# Reading an Antibody Interface on a HicB-like Antitoxin

The target is a HicB-like antitoxin domain from a bacterium of the Patescibacteria group. In toxin-antitoxin systems of this family, HicB proteins neutralise the toxin HicA.

Target: MKIILLRAGGGVVTEVYNGDMAKNIQEKILKYNVVFQPESEGGYTVIVPTLRGCVTYGKTLDEAREMAIDAIGGFMECLKEDGEEIPTDEKSVVSVIGFRASNFAAV

The site combines a helix rich in acidic residues, including Glu66, Asp70, Glu77, Glu81 and Asp82, with a neighbouring strand around Val55, Thr56 and Tyr57. Met67, Phe75 and Cys78 offer less polar surface between the charges.

The binder is an antibody Fv. The prefixes H: and L: mark its heavy and light chains, numbered sequentially along each chain; residues without a prefix belong to the target.

Starting binder, H: then L: VH: EVKLVESGGGLVKLGGSLKLSCAASGFTFSSWGMSWVRQTPEKRLELVAAISRSGSLTYYPDTVKGLFTISRDNAKNTLYLQMSRLKSEDTALYYCTRNRYGFRGGSVLDYWGQGTSVTVSS VL: DIVLTQSTSSLSASLGDRVTITCRASQDVNNYLSWYQQRPDGTVKLLIYYASKLFSGVPSRFSGSGSGTDYSLTITNLEQEDIATYFCQQNSVKRPPTFGGGTKLEIK

The predicted pose of the binder on its target:
Amino acid sequence: MKIILLRAGGGVVTEVYNGDMAKNIQEKILKYNVVFQPESEGGYTVIVPTLRGCVTYGKTLDEAREMAIDAIGGFMECLKEDGEEIPTDEKSVVSVIGFRASNFAAV
Amino acid sequence: EVKLVESGGGLVKLGGSLKLSCAASGFTFSSWGMSWVRQTPEKRLELVAAISRSGSLTYYPDTVKGLFTISRDNAKNTLYLQMSRLKSEDTALYYCTRNRYGFRGGSVLDYWGQGTSVTVSS
Amino acid sequence: DIVLTQSTSSLSASLGDRVTITCRASQDVNNYLSWYQQRPDGTVKLLIYYASKLFSGVPSRFSGSGSGTDYSLTITNLEQEDIATYFCQQNSVKRPPTFGGGTKLEIK
Repeated sequence: MKIILLRAGGGVVTEVYNGDMAKNIQEKILKYNVVFQPESEGGYTVIVPTLRGCVTYGKTLDEAREMAIDAIGGFMECLKEDGEEIPTDEKSVVSVIGFRASNFAAV
Repeated sequence: EVKLVESGGGLVKLGGSLKLSCAASGFTFSSWGMSWVRQTPEKRLELVAAISRSGSLTYYPDTVKGLFTISRDNAKNTLYLQMSRLKSEDTALYYCTRNRYGFRGGSVLDYWGQGTSVTVSS
Repeated sequence: DIVLTQSTSSLSASLGDRVTITCRASQDVNNYLSWYQQRPDGTVKLLIYYASKLFSGVPSRFSGSGSGTDYSLTITNLEQEDIATYFCQQNSVKRPPTFGGGTKLEIK
């Protein structure tokens, strides 16, 4: 299984993960933005903003990616079993906006 | 109805080996993380192994790392625990459990089997 | 590792009572705390997860509360079927999961 990295509006699909959801000829691909936050003690906390409460952790970035795939899949299966709608980031737009740190230095 | 049925427990000599099985039904087995939890004669509960949905990630506490191996066969809806070089402190009731929200951190054990008893004797 | 302490190992109460079982963690578990019921026949069921969320099919007379290091399970209107041992478990994202020592509840 692989991590899907997609952005609304034309991101590049590098990997597709499908947890046995193929029901007919056309596949629907559910897309989620994932944030890997490095921790001061090492490792990465994984946050999935669209899936409130879906949080995990890995000691390395590679482990954190595998943990994210597992946690997202498990979270979506719980939503399905509980009869809740499964959200997606299909139309989300993610940007990085930079500022010069020296413009805000207190010293 | 979620159902987990453990088997393979029994009496085994010190230093011996044993393989536990857990038959799963009533849910899509391949979509859920799984764990083995044991209850000692002193009634303490200990997680002894956990495995991710695909089987690609595993966890063991230091007390059994290198001695126990968790595995799964998603085609057969079966979870396994291979135990090696068994010690008296491995005597316990072994439960198969399903992991809600992944297989480790942040997950809970939402369904439990009835348990299979392992006794390690000299 | 995070140590969970259930300071009361055994508790006696009467039918209809309100009982509270406590669980203290050696460090903050960020509400990643679950409660399990083990009946005398060995059957184990999830009651509460994420400190206060009631699992599907669990009677509403069970409730969980707490934060940080201090957590509680409350049973109101105690019934005969509630005779069991109750375990807390932490499953915080950065630490190995661990269980409390259990609190055995008996009816007087």

In the starting model, H:Trp32 packs against Glu77, Cys78 and Glu81, while H:Arg98 and H:Arg100 form salt bridges with the acidic helix. L:Val93 covers Val55 and Thr56. Nothing here is measured: the structures are computed, and each outcome comes from comparing how favourably a structure prediction model rates the interfaces. Each variant is compared with the incumbent, the best design so far.

## 1. H:R104I / L:K94P

H:Arg104, in CDR-H3, forms a salt bridge with Glu63 and packs on Met67. L:Lys94, in CDR-L3, pairs with Glu39 and Glu41 and rests on Tyr57. What happens when both substitutions remove a positive charge?

Result: The variant is predicted to bind more tightly and becomes the incumbent. H:Ile104 makes only light contact with Val55, Thr56 and Met67, while L:Pro94 keeps the packing on Tyr57. Elsewhere, L:Arg95 gains a salt bridge with Glu41, which may offset part of the lost charge pairing. The two substitutions cannot be credited separately.

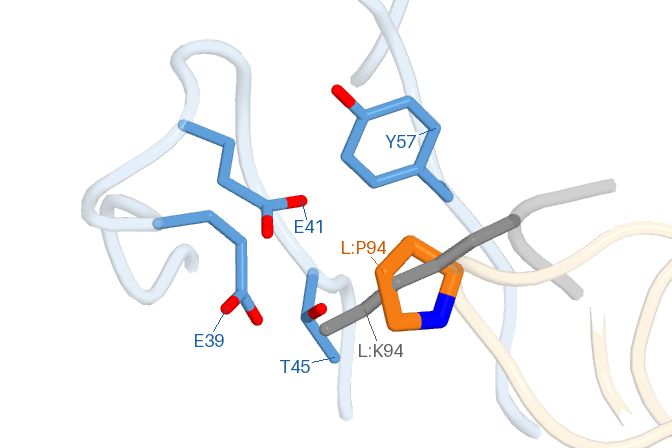
Close-up of L:K94P, with the old side chain in gray, the new one in orange, and target residues Glu39, Glu41, Thr45 and Tyr57 in blue. Throughout, dashed lines are the polar contacts of just the one model drawn; the text goes by what most predictions agree on, which may be fewer bonds.

## 2. H:Y101G / H:G105Y

Both positions lie in CDR-H3. H:Tyr101 packs on Phe75 and Cys78; H:Gly105 has only a slight contact with Val55. Does removing one tyrosine and adding another help or hurt?

Result: Computed binding goes up, and both substitutions are carried forward. H:Tyr105 now packs on Thr56, Tyr57 and Met67, whereas H:Gly101 retains only faint contacts. H:Arg100 loses its salt bridge with Glu81. A plausible reason for the gain is the new aromatic surface over the strand, but this pair alone does not prove it.

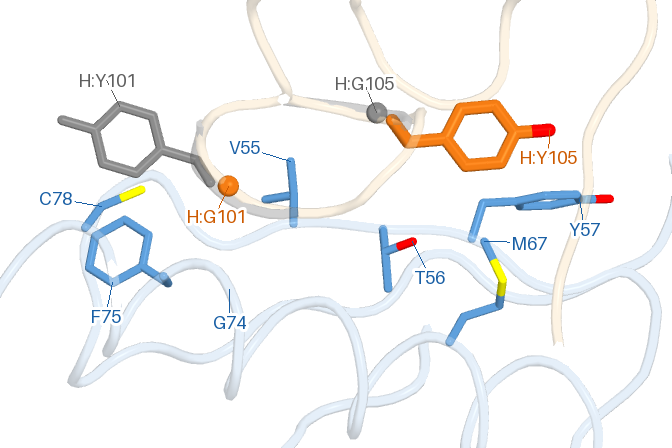
Close-up of H:Y101G / H:G105Y with target residues Val55, Thr56, Tyr57, Met67, Gly74, Phe75 and Cys78.

## 3. H:G101Y

This substitution restores the tyrosine at position 101 while H:Tyr105 stays. H:Gly101 makes only light contact with Gly74, Phe75 and Cys78. Is a second aromatic side chain worth having?

Result: Predicted affinity is about the same, so the incumbent keeps H:Gly101. H:Tyr101 does pack on Phe75 and Cys78 again, and H:Arg100 regains its salt bridge with Glu81, but the backbone hydrogen bond from H:103 to Asp70 disappears. These changes may offset one another. The near-tie also suggests that H:G105Y accounts for most of the preceding gain.

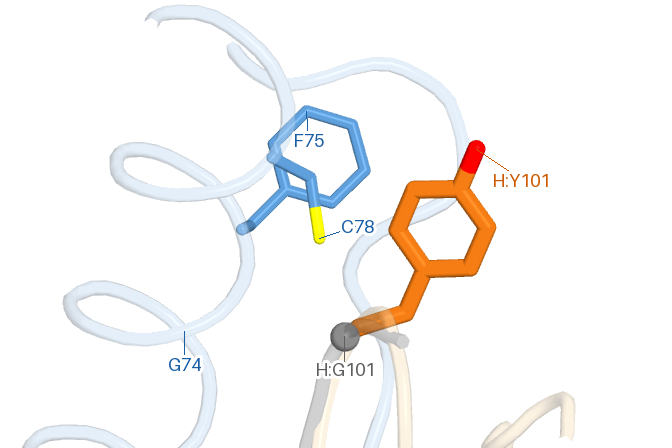
Close-up of H:G101Y with target residues Gly74, Phe75 and Cys78.

## 4. H:F103L

H:Phe103, in CDR-H3, packs on Met67, and its backbone hydrogen-bonds to Asp70. Would a smaller, non-aromatic hydrophobic residue serve as well?

Result: The variant is a better predicted binder, and H:Leu103 joins the incumbent. It keeps both the packing on Met67 and the backbone hydrogen bond. Nearby, H:Leu57 gains packing on Asp70, while H:Arg53 loses a backbone hydrogen bond to the same residue. The contacts do not clearly explain the improvement; leucine may simply fit this spot better.

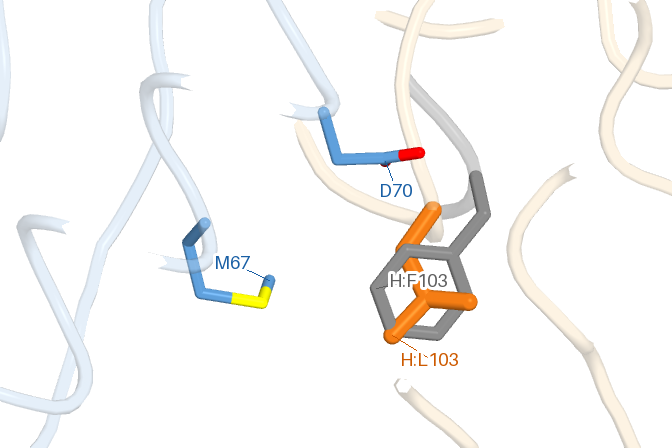
Close-up of H:F103L with target residues Met67 and Asp70.

## 5. H:R53S

In the incumbent, the side chain of H:Arg53, in CDR-H2, hydrogen-bonds to the backbone of Gly73 and packs against that residue. How much is lost if a short serine takes its place?

Result: Computed binding is essentially unchanged, and the incumbent stands. H:Ser53 has only a slight contact with Asp70, so the arginine's visible contacts seem to contribute little overall. Elsewhere, the side chain of L:Tyr32 gains a hydrogen bond to the backbone of Gly53, which may compensate in part.

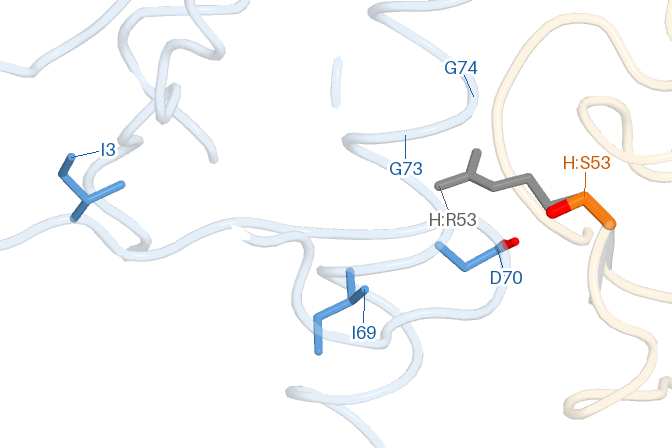
Close-up of H:R53S with target residues Ile3, Ile69, Asp70, Gly73 and Gly74.

## 6. H:G102D

H:Gly102, in CDR-H3, lies lightly against Asp70 and Ala71. Can an aspartate here find a useful partner?

Result: Computed binding goes down sharply, and the substitution is dropped. H:Asp102 does gain a hydrogen bond to Thr56 and packs on Thr56 and Ala71. Yet H:Leu57 loses its packing on Asp70, and H:Leu103 loses its backbone hydrogen bond there. Adding negative charge beside an acidic surface is a likely cause.

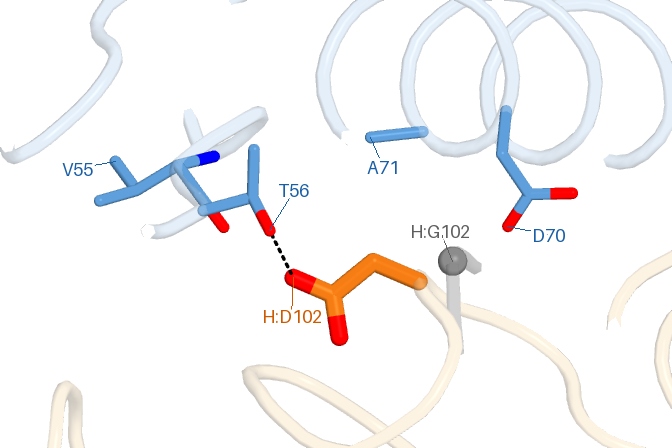
Close-up of H:G102D with target residues Val55, Thr56, Asp70 and Ala71.

## 7. H:R98D

H:Arg98, in CDR-H3, forms a salt bridge with Glu81. What follows if its charge is reversed?

Result: The variant is predicted to bind much more weakly, and H:Arg98 remains. The model does not place H:Asp98 reliably, so no new contacts can be read from it. Losing an attractive pair and placing a negative charge near Glu81 would be expected to hurt.

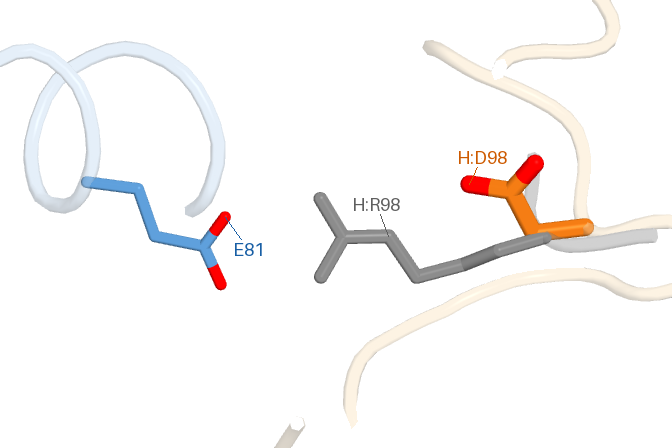
Close-up of H:R98D with target residue Glu81.

## 8. H:G102D / H:G106T

Here aspartate at 102 is paired with threonine at 106, also in CDR-H3. H:Gly102 lightly contacts Asp70 and Ala71; H:Gly106 does the same with Val55. Could the second substitution make the first acceptable?

Result: Predicted affinity decreases by a large margin, leaving the incumbent in place. H:Thr106 packs on Val55, and its side chain hydrogen-bonds to that residue's backbone, while H:Asp102 again reaches Thr56. Those contacts do not rescue the design. H:G102D alone is also strongly unfavourable, so it probably contributes here; the effect of H:G106T remains unknown.

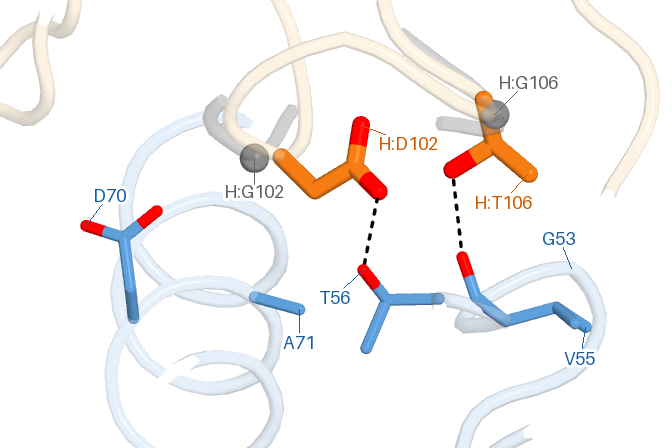
Close-up of H:G102D / H:G106T with target residues Gly53, Val55, Thr56, Asp70 and Ala71.

## 9. H:R100T

H:Arg100, in CDR-H3, packs on Cys78 and forms a salt bridge with Asp82. Can threonine, which is smaller and uncharged, replace it?

Result: This is a poorer predicted binder, and H:Arg100 stays. H:Thr100 still packs on Cys78 but has no charge to pair with Asp82. Loss of that salt bridge is the simplest explanation.

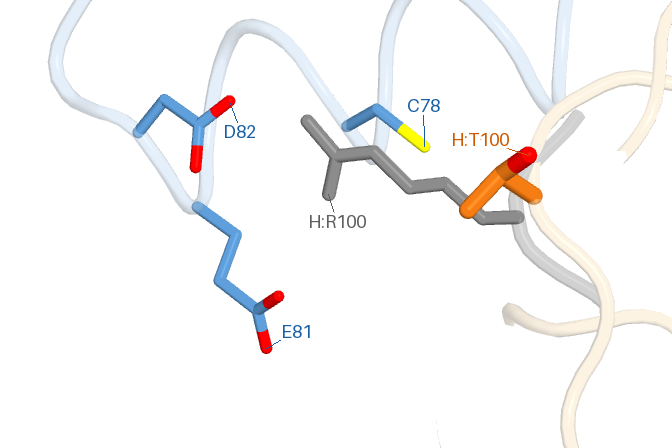
Close-up of H:R100T with target residues Cys78, Glu81 and Asp82.

## 10. H:W32T

H:Trp32, in CDR-H1, spreads over Glu77, Cys78 and Glu81. What does a small polar residue do in its place?

Result: Computed binding falls a long way, so the tryptophan is kept. H:Thr32 has only a faint contact with Glu77. H:Arg53 gains a backbone hydrogen bond to Asp70, but H:Leu57 loses its packing there. The loss of a broad aromatic surface probably dominates.

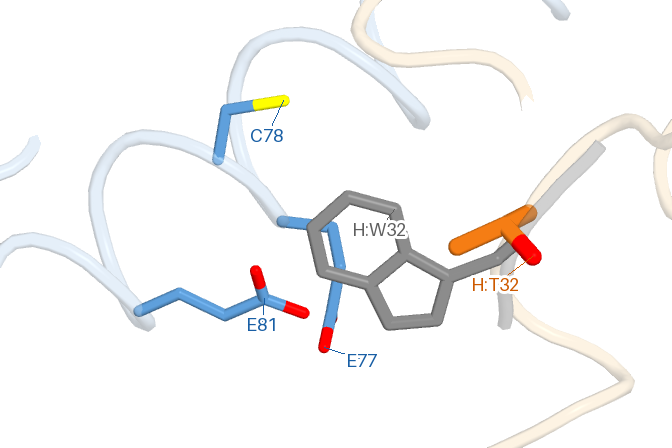
Close-up of H:W32T with target residues Glu77, Cys78 and Glu81.

## 11. H:G106D / L:V93L

H:Gly106 lightly contacts Val55. L:Val93, in CDR-L3, packs on Val55, Thr56 and Tyr57. How does the strand side respond to an added charge and a longer hydrophobic residue?

Result: The variant is predicted to bind far more weakly and is not adopted. H:Asp106 has only slight contacts with Gly53, Cys54 and Val55, while L:Leu93 keeps Val55 and Thr56 but loses Tyr57. An unpaired negative charge on H:Asp106 may be costly, though the data do not separate the two substitutions.

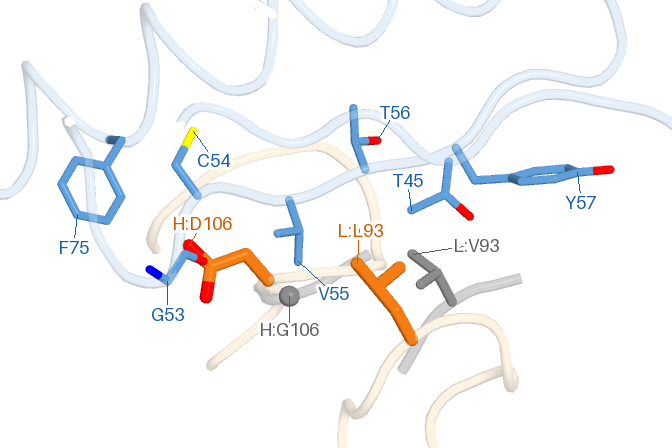
Close-up of H:G106D / L:V93L with target residues Thr45, Gly53, Cys54, Val55, Thr56, Tyr57 and Phe75.

## 12. H:R100T / L:Y32W

H:Arg100 packs on Cys78 and pairs with Asp82; L:Tyr32, in CDR-L1, packs on Val55. Can a larger aromatic residue on the light chain balance the loss of the arginine?

Result: Predicted affinity drops steeply, and neither substitution is kept. L:Trp32 packs on both Gly53 and Val55, while H:Thr100 retains only Cys78. The missing salt bridge probably contributes, as H:R100T is unfavourable alone. The pair fares worse than that single substitution, so L:Y32W offers no sign of rescue, but its own effect is untested.

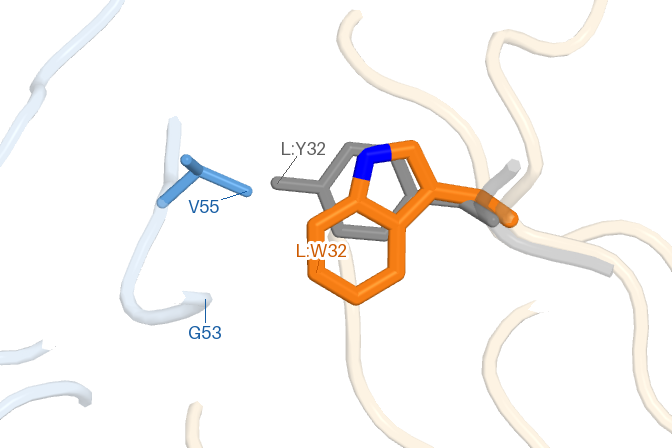
Close-up of L:Y32W with target residues Gly53 and Val55.

## 13. H:R98S / L:P94M

H:Arg98 forms its salt bridge with Glu81, and L:Pro94 packs on Tyr57. What if the first becomes small and neutral and the second long and flexible?

Result: The variant is a much poorer predicted binder, and the incumbent is retained. Neither new side chain is placed with confidence, so their contacts remain unknown. Loss of the positive charge opposite Glu81 is a reasonable suspect, but the share due to L:P94M cannot be isolated.

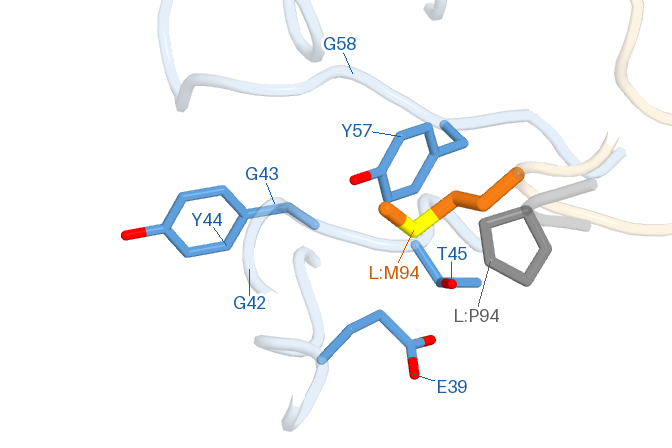
Close-up of L:P94M, laid onto the earlier design's pose, with target residues Glu39, Gly42, Gly43, Tyr44, Thr45, Tyr57 and Gly58.

## 14. H:S52E / H:G101K

H:Ser52, in CDR-H2, lightly contacts Asp70; H:Gly101 has similarly slight contacts with Gly74, Phe75 and Cys78. What is the net effect of adding one negative and one positive charge?

Result: Computed binding goes down heavily, so both substitutions are rejected. H:Glu52 packs on Asp70 but brings like charges together, a likely penalty. H:Lys101 packs on Phe75 without gaining a salt bridge. H:Leu57 also loses its contact with Asp70. How the loss divides between the two is unresolved.

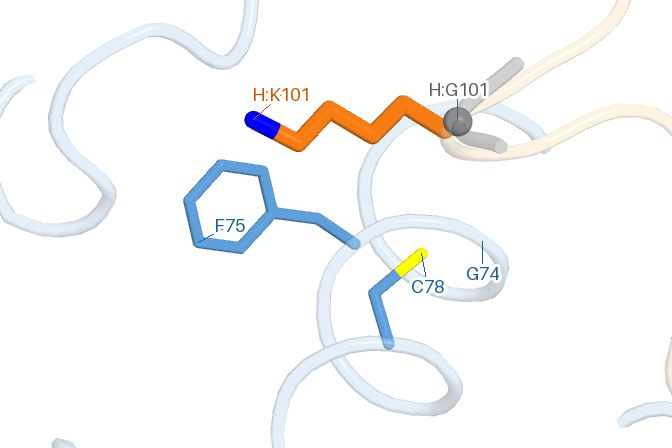
Close-up of H:G101K with target residues Gly74, Phe75 and Cys78.

## 15. H:S52T / H:L57Y

H:Ser52 lightly contacts Asp70, while H:Leu57, also in CDR-H2, packs on Glu66, Met67 and Asp70. Do slightly larger side chains improve this edge?

Result: The variant is predicted to bind more weakly, and the incumbent remains. H:Thr52 packs on Asp70, and H:Tyr57 reaches Glu63, Glu66 and Met67. However, H:Leu103 and H:Tyr105 both lose packing on Met67. That lost hydrophobic contact may outweigh the gains, although neither substitution is tested alone.

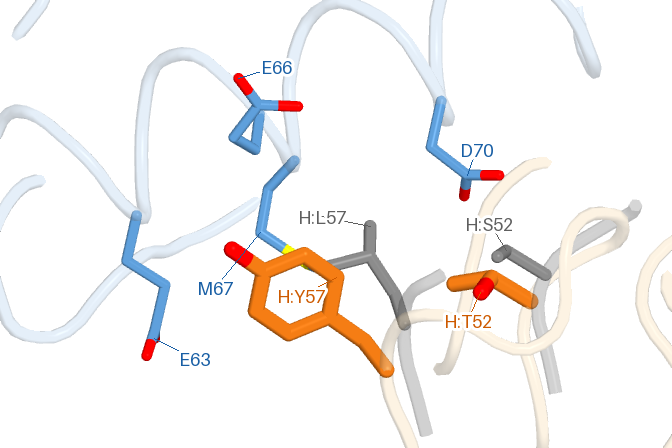
Close-up of H:S52T / H:L57Y with target residues Glu63, Glu66, Met67 and Asp70.

## The best design

The overall best is the incumbent established by H:F103L. It carries H:R104I, L:K94P, H:Y101G, H:G105Y and H:F103L, and its predicted binding is far better than that of the starting design.

Final binder, H: then L: VH: EVKLVESGGGLVKLGGSLKLSCAASGFTFSSWGMSWVRQTPEKRLELVAAISRSGSLTYYPDTVKGLFTISRDNAKNTLYLQMSRLKSEDTALYYCTRNRGGLIYGSVLDYWGQGTSVTVSS VL: DIVLTQSTSSLSASLGDRVTITCRASQDVNNYLSWYQQRPDGTVKLLIYYASKLFSGVPSRFSGSGSGTDYSLTITNLEQEDIATYFCQQNSVPRPPTFGGGTKLEIK

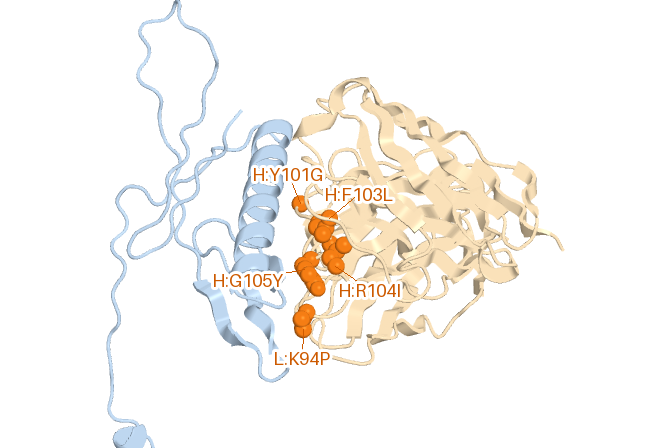
The whole final complex, with the target in pale blue, the binder in pale orange, and side chains that differ from the start shown as orange spheres.

## What this target asks of a binder

The predictions favor positive charge opposite the acidic helix, at particular positions. H:Arg98 faces Glu81 and H:Arg100 faces Asp82; every replacement tried at either position accompanies weaker predicted binding. Yet charge pairing is not always decisive: the first variant improves despite losing salt bridges from H:Arg104 and L:Lys94.

Broad aromatic surface is favored at H:32, where tryptophan covers Glu77, Cys78 and Glu81. Tyrosine at H:105 appears valuable over Thr56, Tyr57 and Met67. At H:101, glycine and tyrosine are nearly equivalent, so extra contact there need not help. Leucine is preferred to phenylalanine at H:103, beside Met67. H:Arg53 can become serine with little predicted change.

The clearest warning concerns new negative charge near the acidic helix. Aspartate at H:98 or H:102 is strongly unfavourable alone, and glutamate at H:52 belongs to a poor pair. For H:106, L:32 and L:93, and for changes to H:57 or L:Pro94 in the later variants, the evidence comes only from combinations. Keeping the incumbent residues there is the cautious choice, not a proven requirement.